Engineer: The target is the HEPN domain-containing, Csx1-like CRISPR endoribonuclease from Spirochaetota: MANSVKHYLRLLKAELEDLADELGIIDARCRERFEGAEITPYVFQENEALLKKEIDSIRKFSKIVDGIDASLYKNIAELEADLQARSRELIAHFEEPEAVFIFLKRKFDKIRTYLETQET

The starting design is a 92-residue minibinder: SSSEKKALAALEDALHKAMKEAAKEINEEIDEAEEAGEISEKQAKEAHLEIRIIRLMFLRALLMAPDGETMEKVFAEYKKELKEAYNQAINS

Folding the sequences together gives this model.
Amino acid sequence: MANSVKHYLRLLKAELEDLADELGIIDARCRERFEGAEITPYVFQENEALLKKEIDSIRKFSKIVDGIDASLYKNIAELEADLQARSRELIAHFEEPEAVFIFLKRKFDKIRTYLETQET
Amino acid sequence: SSSEKKALAALEDALHKAMKEAAKEINEEIDEAEEAGEISEKQAKEAHLEIRIIRLMFLRALLMAPDGETMEKVFAEYKKELKEAYNQAINS
Repeated sequence: MANSVKHYLRLLKAELEDLADELGIIDARCRERFEGAEITPYVFQENEALLKKEIDSIRKFSKIVDGIDASLYKNIAELEADLQARSRELIAHFEEPEAVFIFLKRKFDKIRTYLETQET
Repeated sequence: SSSEKKALAALEDALHKAMKEAAKEINEEIDEAEEAGEISEKQAKEAHLEIRIIRLMFLRALLMAPDGETMEKVFAEYKKELKEAYNQAINS
């Protein structure tokens, strides 16, 4: 039970890095296509702004996760409630895309489901 | 070729703008439904969020499309998803 909160946080950090890396690949492709004159400055600037903002939000949230003391939580449900509250606060304070919250929530659900299946 | 590359870039530019306008039009229809009392403020807010998520997902798909034929298919599917999101919001 207590080890599951620590395991959750370890998995979450890995998933956040994977998400940032995924978006980074798309960002690199966007820049590559712009440098090769395959997309206009309009398409480049619109996508670049969105991608950088999403990557920055995910990395800020990852730093928040790094600071979490697992011993303060009884169970995964308590941790997830706090993570959701923190993610909404991050978005509200920095005017980050609300879609980032949905992407984070999908990661929370994935990790919880994985850990719940391991308990059997 | 340079002229083929320019034509493809112009197509992608046009589709990017068309995606933005289609999202704007659907969001306006949601606002009108809310004003008419057909959906609640909560339902309208959820629908606007769904529209934004759809646009972000399909912008990524458009950027990663390998050719103009795929770009056109991405846009067609995007419009379908927008209509489905609207219908779900109205028929709740």

Where do they meet?

Analyst: On a mostly helical surface. The binder's first helix lies against target Arg33 and the stretch from Ile39 to Glu46. Its second runs across target Ile26, Cys30, Leu50, Glu54, Ala99 and Ile102. All structures and outcomes here are computed predictions, untested by experiment.

Engineer: If we introduce D13I+R52N, should we expect the binder to improve?

Analyst: No, expect a steep decline. Binder Asp13 hydrogen-bonds to target Thr40, while binder Arg52 only grazes the target. The variant cannot be placed reliably, so its contacts are unknown. Isoleucine's side chain cannot make that bond, a plausible cause, though the changes aren't separated.

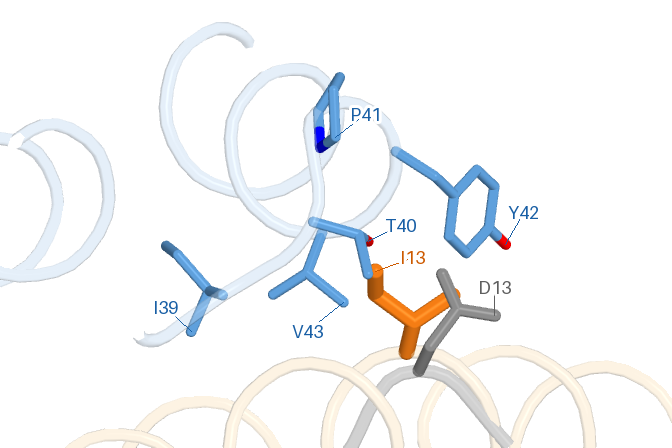
D13I laid onto the starting pose near target Thr40, Tyr42 and Val43, with the old side chain gray, the new one orange and target residues blue. Each close-up shows one of several predicted models, with close polar atoms joined by dashes; only those that persist from model to model count as bonds in the text.

Engineer: How does D13E+R52A affect recognition of the target?

Analyst: Predicted recognition improves, making this the current lead. Binder Glu13 keeps the bond to target Thr40 and, being longer, also reaches Tyr42. Binder Ala52 makes no lasting contact, and binder Arg55 loses its salt bridge to target Glu46. The extra reach may help, but so might removing the arginine.

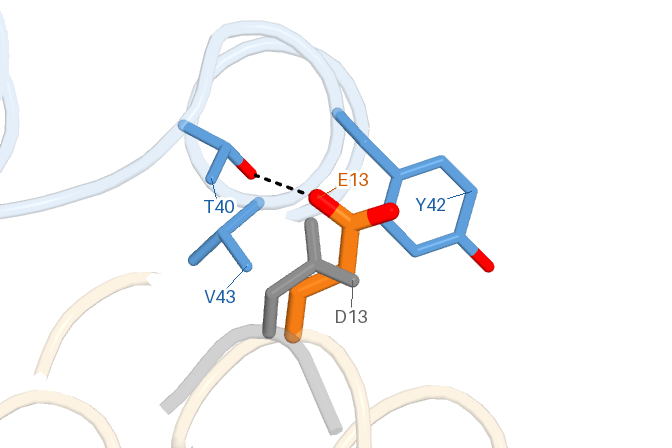
D13E beside target Thr40, Tyr42 and Val43.

Engineer: Sort E13Y+K17M+L56W by prediction: stronger binder, weaker binder, or no change.

Analyst: Weaker, as modelled. Binder Tyr13 rests against target Tyr42 and Val43 but gives up the Thr40 bond, while binder Met17 keeps lysine's contact with target Tyr42. Binder Trp56 adds target Leu23 and a hydrogen bond to Glu54. The lost bond or tryptophan's bulk may outweigh those gains.

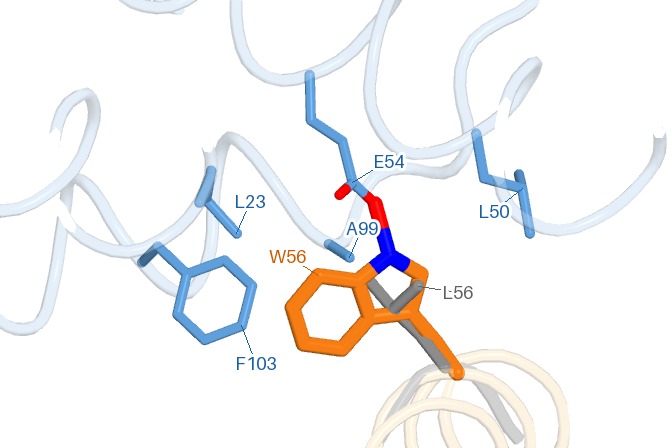
L56W among target Leu23, Glu54, Ala99 and Phe103.

Engineer: If we swap in K42E+I53A+R60N, does the binder hold on any differently?

Analyst: Yes, it is predicted to hold on better, and becomes the current lead. Binder Asn60 stays on target Ile26 but gives up arginine's Leu51 contact and Glu54 salt bridge. Binder Ala53 keeps target Ile102 and trades Ala99 for Phe103, while position 42 stays off the target. Binder His16 gains a hydrogen bond to target Asn47. Smaller side chains may let the helices settle better, though no single change can be credited.

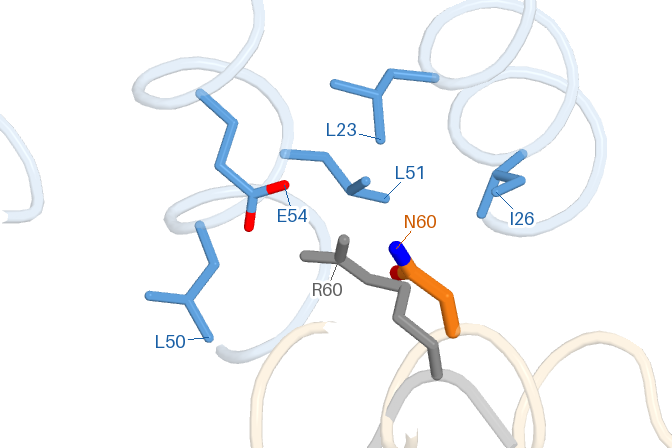
R60N near target Ile26, Leu51 and Glu54.

Engineer: Is L49V expected to weaken binding?

Analyst: No, predicted binding looks unaffected. Valine touches target Glu98 and Ile102 just as leucine does, so the shorter hydrophobic side chain seems sufficient. The current lead keeps leucine.

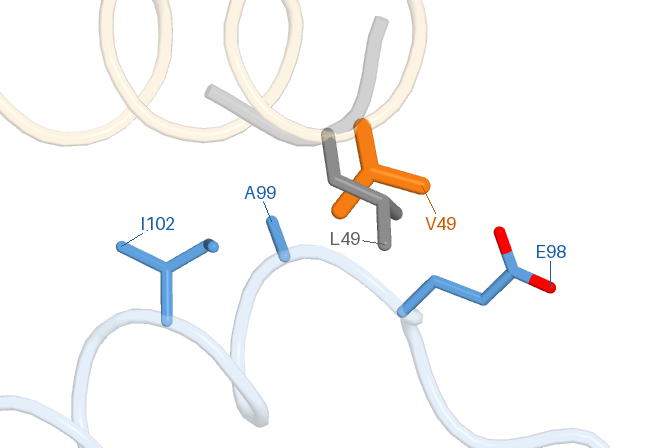
L49V against target Glu98, Ala99 and Ile102.

Engineer: Identify the impact of L56S on predicted binding strength.

Analyst: Predicted strength increases, and this becomes the current lead. Binder Leu56 lies against target Leu50, Glu54, Ala99 and Phe103; serine exchanges that packing for a hydrogen bond to Glu54. A small hydroxyl probably suits that carboxylate better than a greasy neighbour does. Elsewhere, binder Glu46 gains a salt bridge to target Lys105, and binder Leu49 and Ala52 pick up target Phe101 and Glu98, respectively.

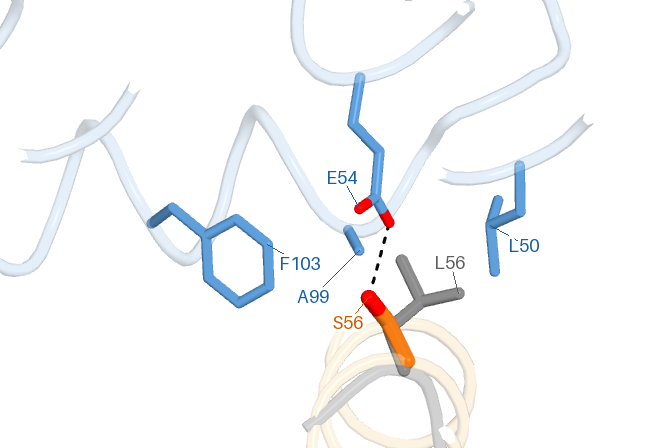
L56S among target Leu50, Glu54, Ala99 and Phe103.

Engineer: Should we expect an improvement from E46D?

Analyst: No, expect no meaningful change. The shorter aspartate loses the bridge to target Lys105 and merely brushes Arg88, suggesting the bridge contributes little.

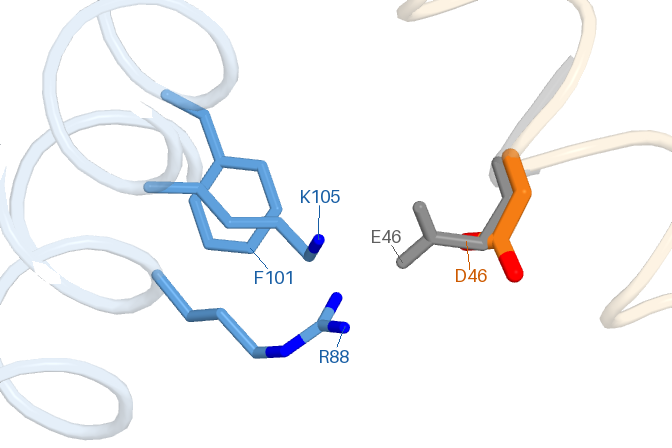
E46D near target Arg88, Phe101 and Lys105.

Engineer: Could you help me understand what H16Q+L62M does to recognition?

Analyst: Modelled recognition is essentially the same. Binder Gln16 keeps histidine's hydrogen bond to target Asn47 and its Val43 contact, while losing Tyr42 and Glu46. Binder position 62 only skims target Arg33 either way.

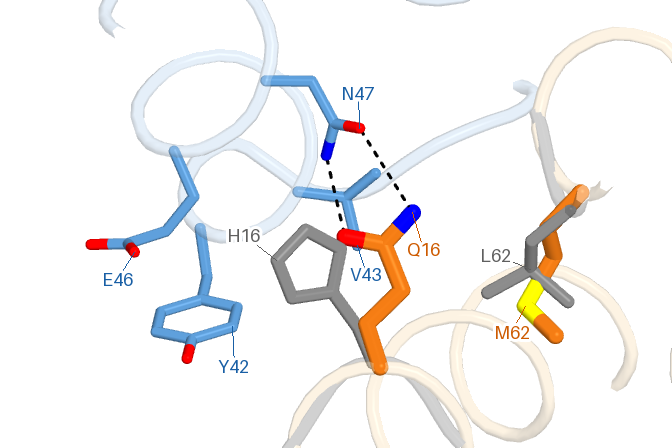
H16Q+L62M, with target Tyr42, Val43, Glu46 and Asn47.

Engineer: Which prediction fits K45F: stronger, weaker, or no change?

Analyst: No change is predicted. Neither side chain steadily engages the target. A salt bridge from binder Glu42 to target Arg88 appears as the one to target Lys105 disappears.

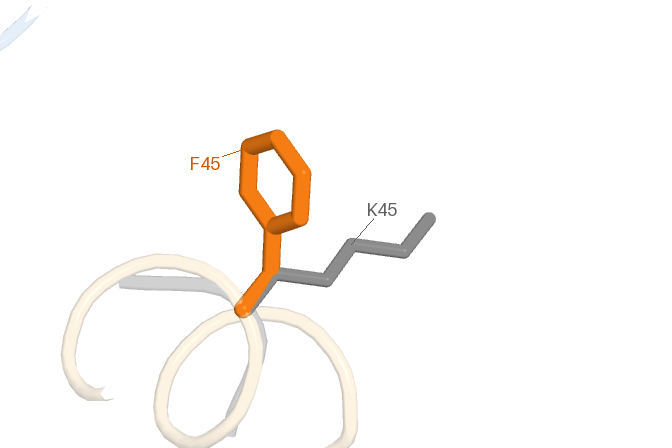
K45F, with no target residue close enough to draw.

Engineer: With K20H+L49H+A53L, does the binder's hold differ?

Analyst: Yes, its predicted hold loosens. Binder His20 loses lysine's salt bridge to target Glu46, while binder His49 keeps leucine's partners. Binder Leu53 adds target Phe103, which binder Met57 no longer touches. Bulk at 53 may disturb the fit, but that change isn't isolated.

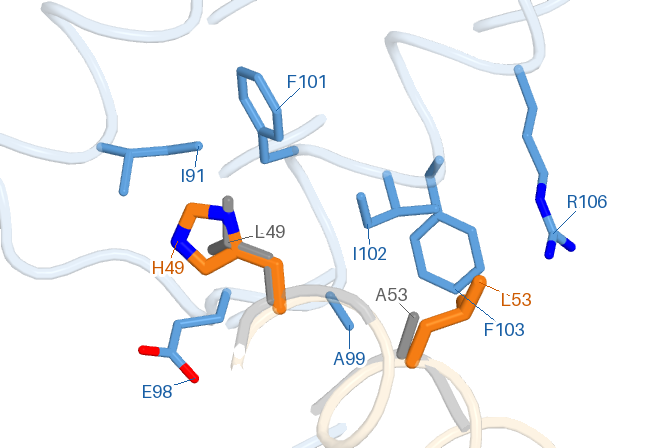
L49H+A53L against target Glu98, Ala99, Phe101, Ile102 and Phe103.

Engineer: Does I26V+E46D weaken predicted binding?

Analyst: No, computed binding looks unaffected. Binder position 26 has no stable target contact before or after, and binder Asp46 pairs with target Arg88 instead of Lys105. Binder Lys20 loses its bridge to target Glu46, so that pairing also looks dispensable.

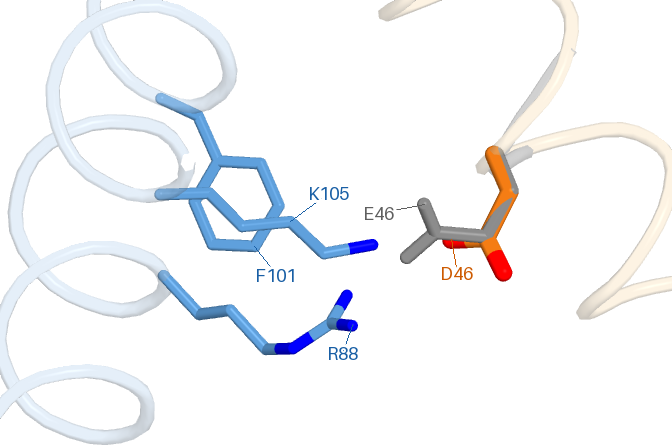
E46D beside target Arg88, Phe101 and Lys105.

Engineer: What is the expected impact of K45F+M57L on binding strength?

Analyst: Expected strength is unaffected. Binder Leu57 takes over methionine's hydrophobic contact with target Phe103, and binder Phe45 now leans on target Arg88. Contacts with target Ile39 and Lys105 drop away, with no evident net cost.

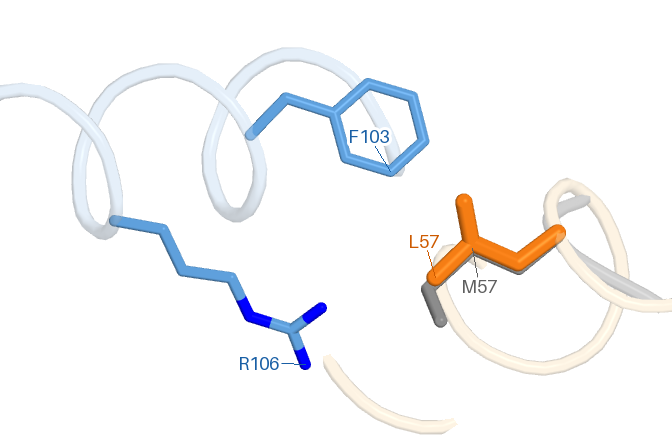
M57L near target Phe103 and Arg106.

Engineer: If we introduce K17E+A52L+L59I, should the binder improve?

Analyst: No, expect a large decline. Binder Glu17 adds a hydrogen bond to target Tyr42, binder Leu52 extends from target Glu98 to Ala99, and position 59 remains marginal. Meanwhile, binder Lys5 comes off target Ala37 and Glu38, and binder His16 off target Tyr42. Bulk at 52 or charge reversal near an acidic surface could be responsible, but the contacts don't explain so large a drop.

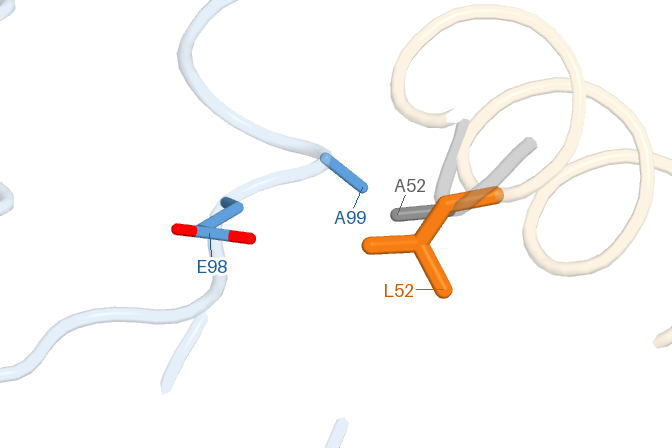
A52L against target Glu98 and Ala99.

Engineer: I wonder how H16Q+E84D affects recognition.

Analyst: Predicted recognition stays much the same. Binder Gln16 packs less widely than histidine but hydrogen-bonds to target Glu46 and Asn47, again suggesting that an amide can serve here. Binder position 84, on the third helix, stays out of the interface.

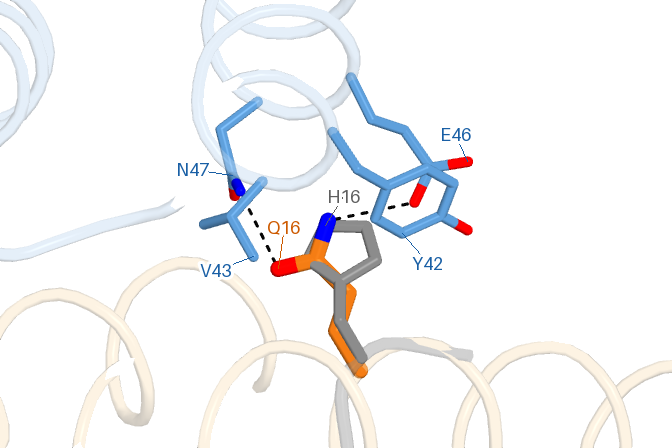
H16Q among target Tyr42, Val43, Glu46 and Asn47.

Engineer: Is K5L+K20E+E50I predicted to be stronger, weaker, or unchanged?

Analyst: Unchanged, as modelled. Binder Leu5 still touches target Ala37 and Glu38 without lysine's bond to the Gly36 backbone. Binder Glu20 hydrogen-bonds to target Tyr42 but puts a like charge near its former partner, target Glu46. Binder Ile50 loses the bridge to target Arg106 and most contact with Ile102. These positions appear tolerant.

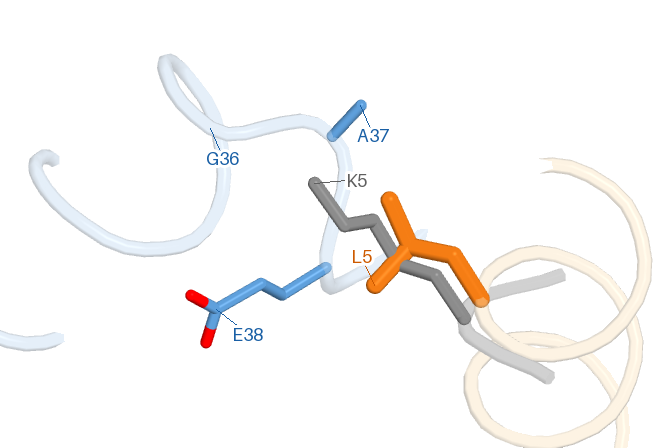
K5L beside target Gly36, Ala37 and Glu38.

Engineer: If we swap in L49R+L63A, does the binder hold on any differently?

Analyst: Not really; the predicted hold is as before. Binder Arg49 preserves leucine's packing, probably through its aliphatic stem, and adds a salt bridge to target Glu98. Binder Ala63 loses target Cys30 but retains the backbone hydrogen bond to Arg33, which needs no particular side chain on the binder.

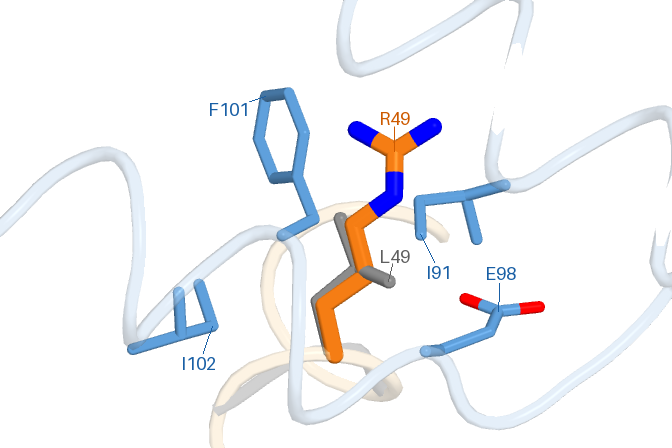
L49R among target Ile91, Glu98, Phe101 and Ile102.

Engineer: Which design comes out best overall?

Analyst: The one carrying D13E+K42E+R52A+I53A+L56S+R60N. It is predicted to be far better than the start, with a confidently modelled interface. Its sequence is: SSSEKKALAALEEALHKAMKEAAKEINEEIDEAEEAGEISEEQAKEAHLEIAAIRSMFLNALLMAPDGETMEKVFAEYKKELKEAYNQAINS

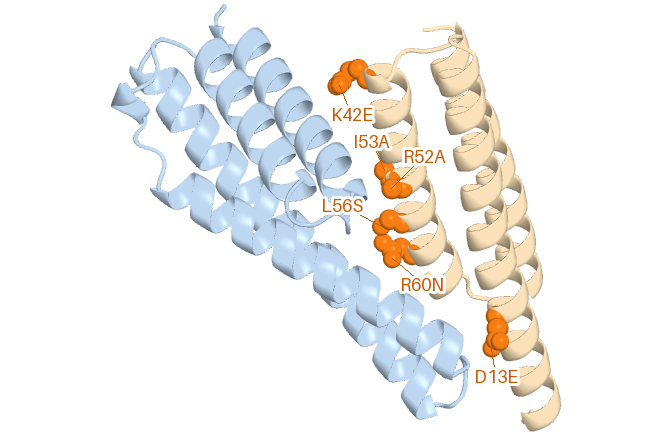
The final complex, with the target pale blue, the binder pale orange and side chains that differ from the start as orange spheres.

Engineer: So what does this target want from a binder?

Analyst: Along the binder's first helix, the predictions favor polar side chains that also pack: Glu13 bonding to target Thr40, and histidine or glutamine at 16 bonding to target Asn47. Binder Glu12 pairs with target Arg33, though it is never varied.

Along the second helix, they favor small residues at the centre. Serine at 56, facing target Glu54, has the clearest support; alanines at 52 and 53 and asparagine at 60 are supported only in combinations. Around these, position 49 accepts several side chains that cover target Glu98 and Ile102, and methionine or leucine at 57 suits target Phe103.

The predictions argue against losing the hydrogen bond at 13, adding bulk at 52, 53 or 56, and possibly replacing binder Lys17, although those warnings come from combined changes. Rearranging the outlying salt bridges makes little predicted difference.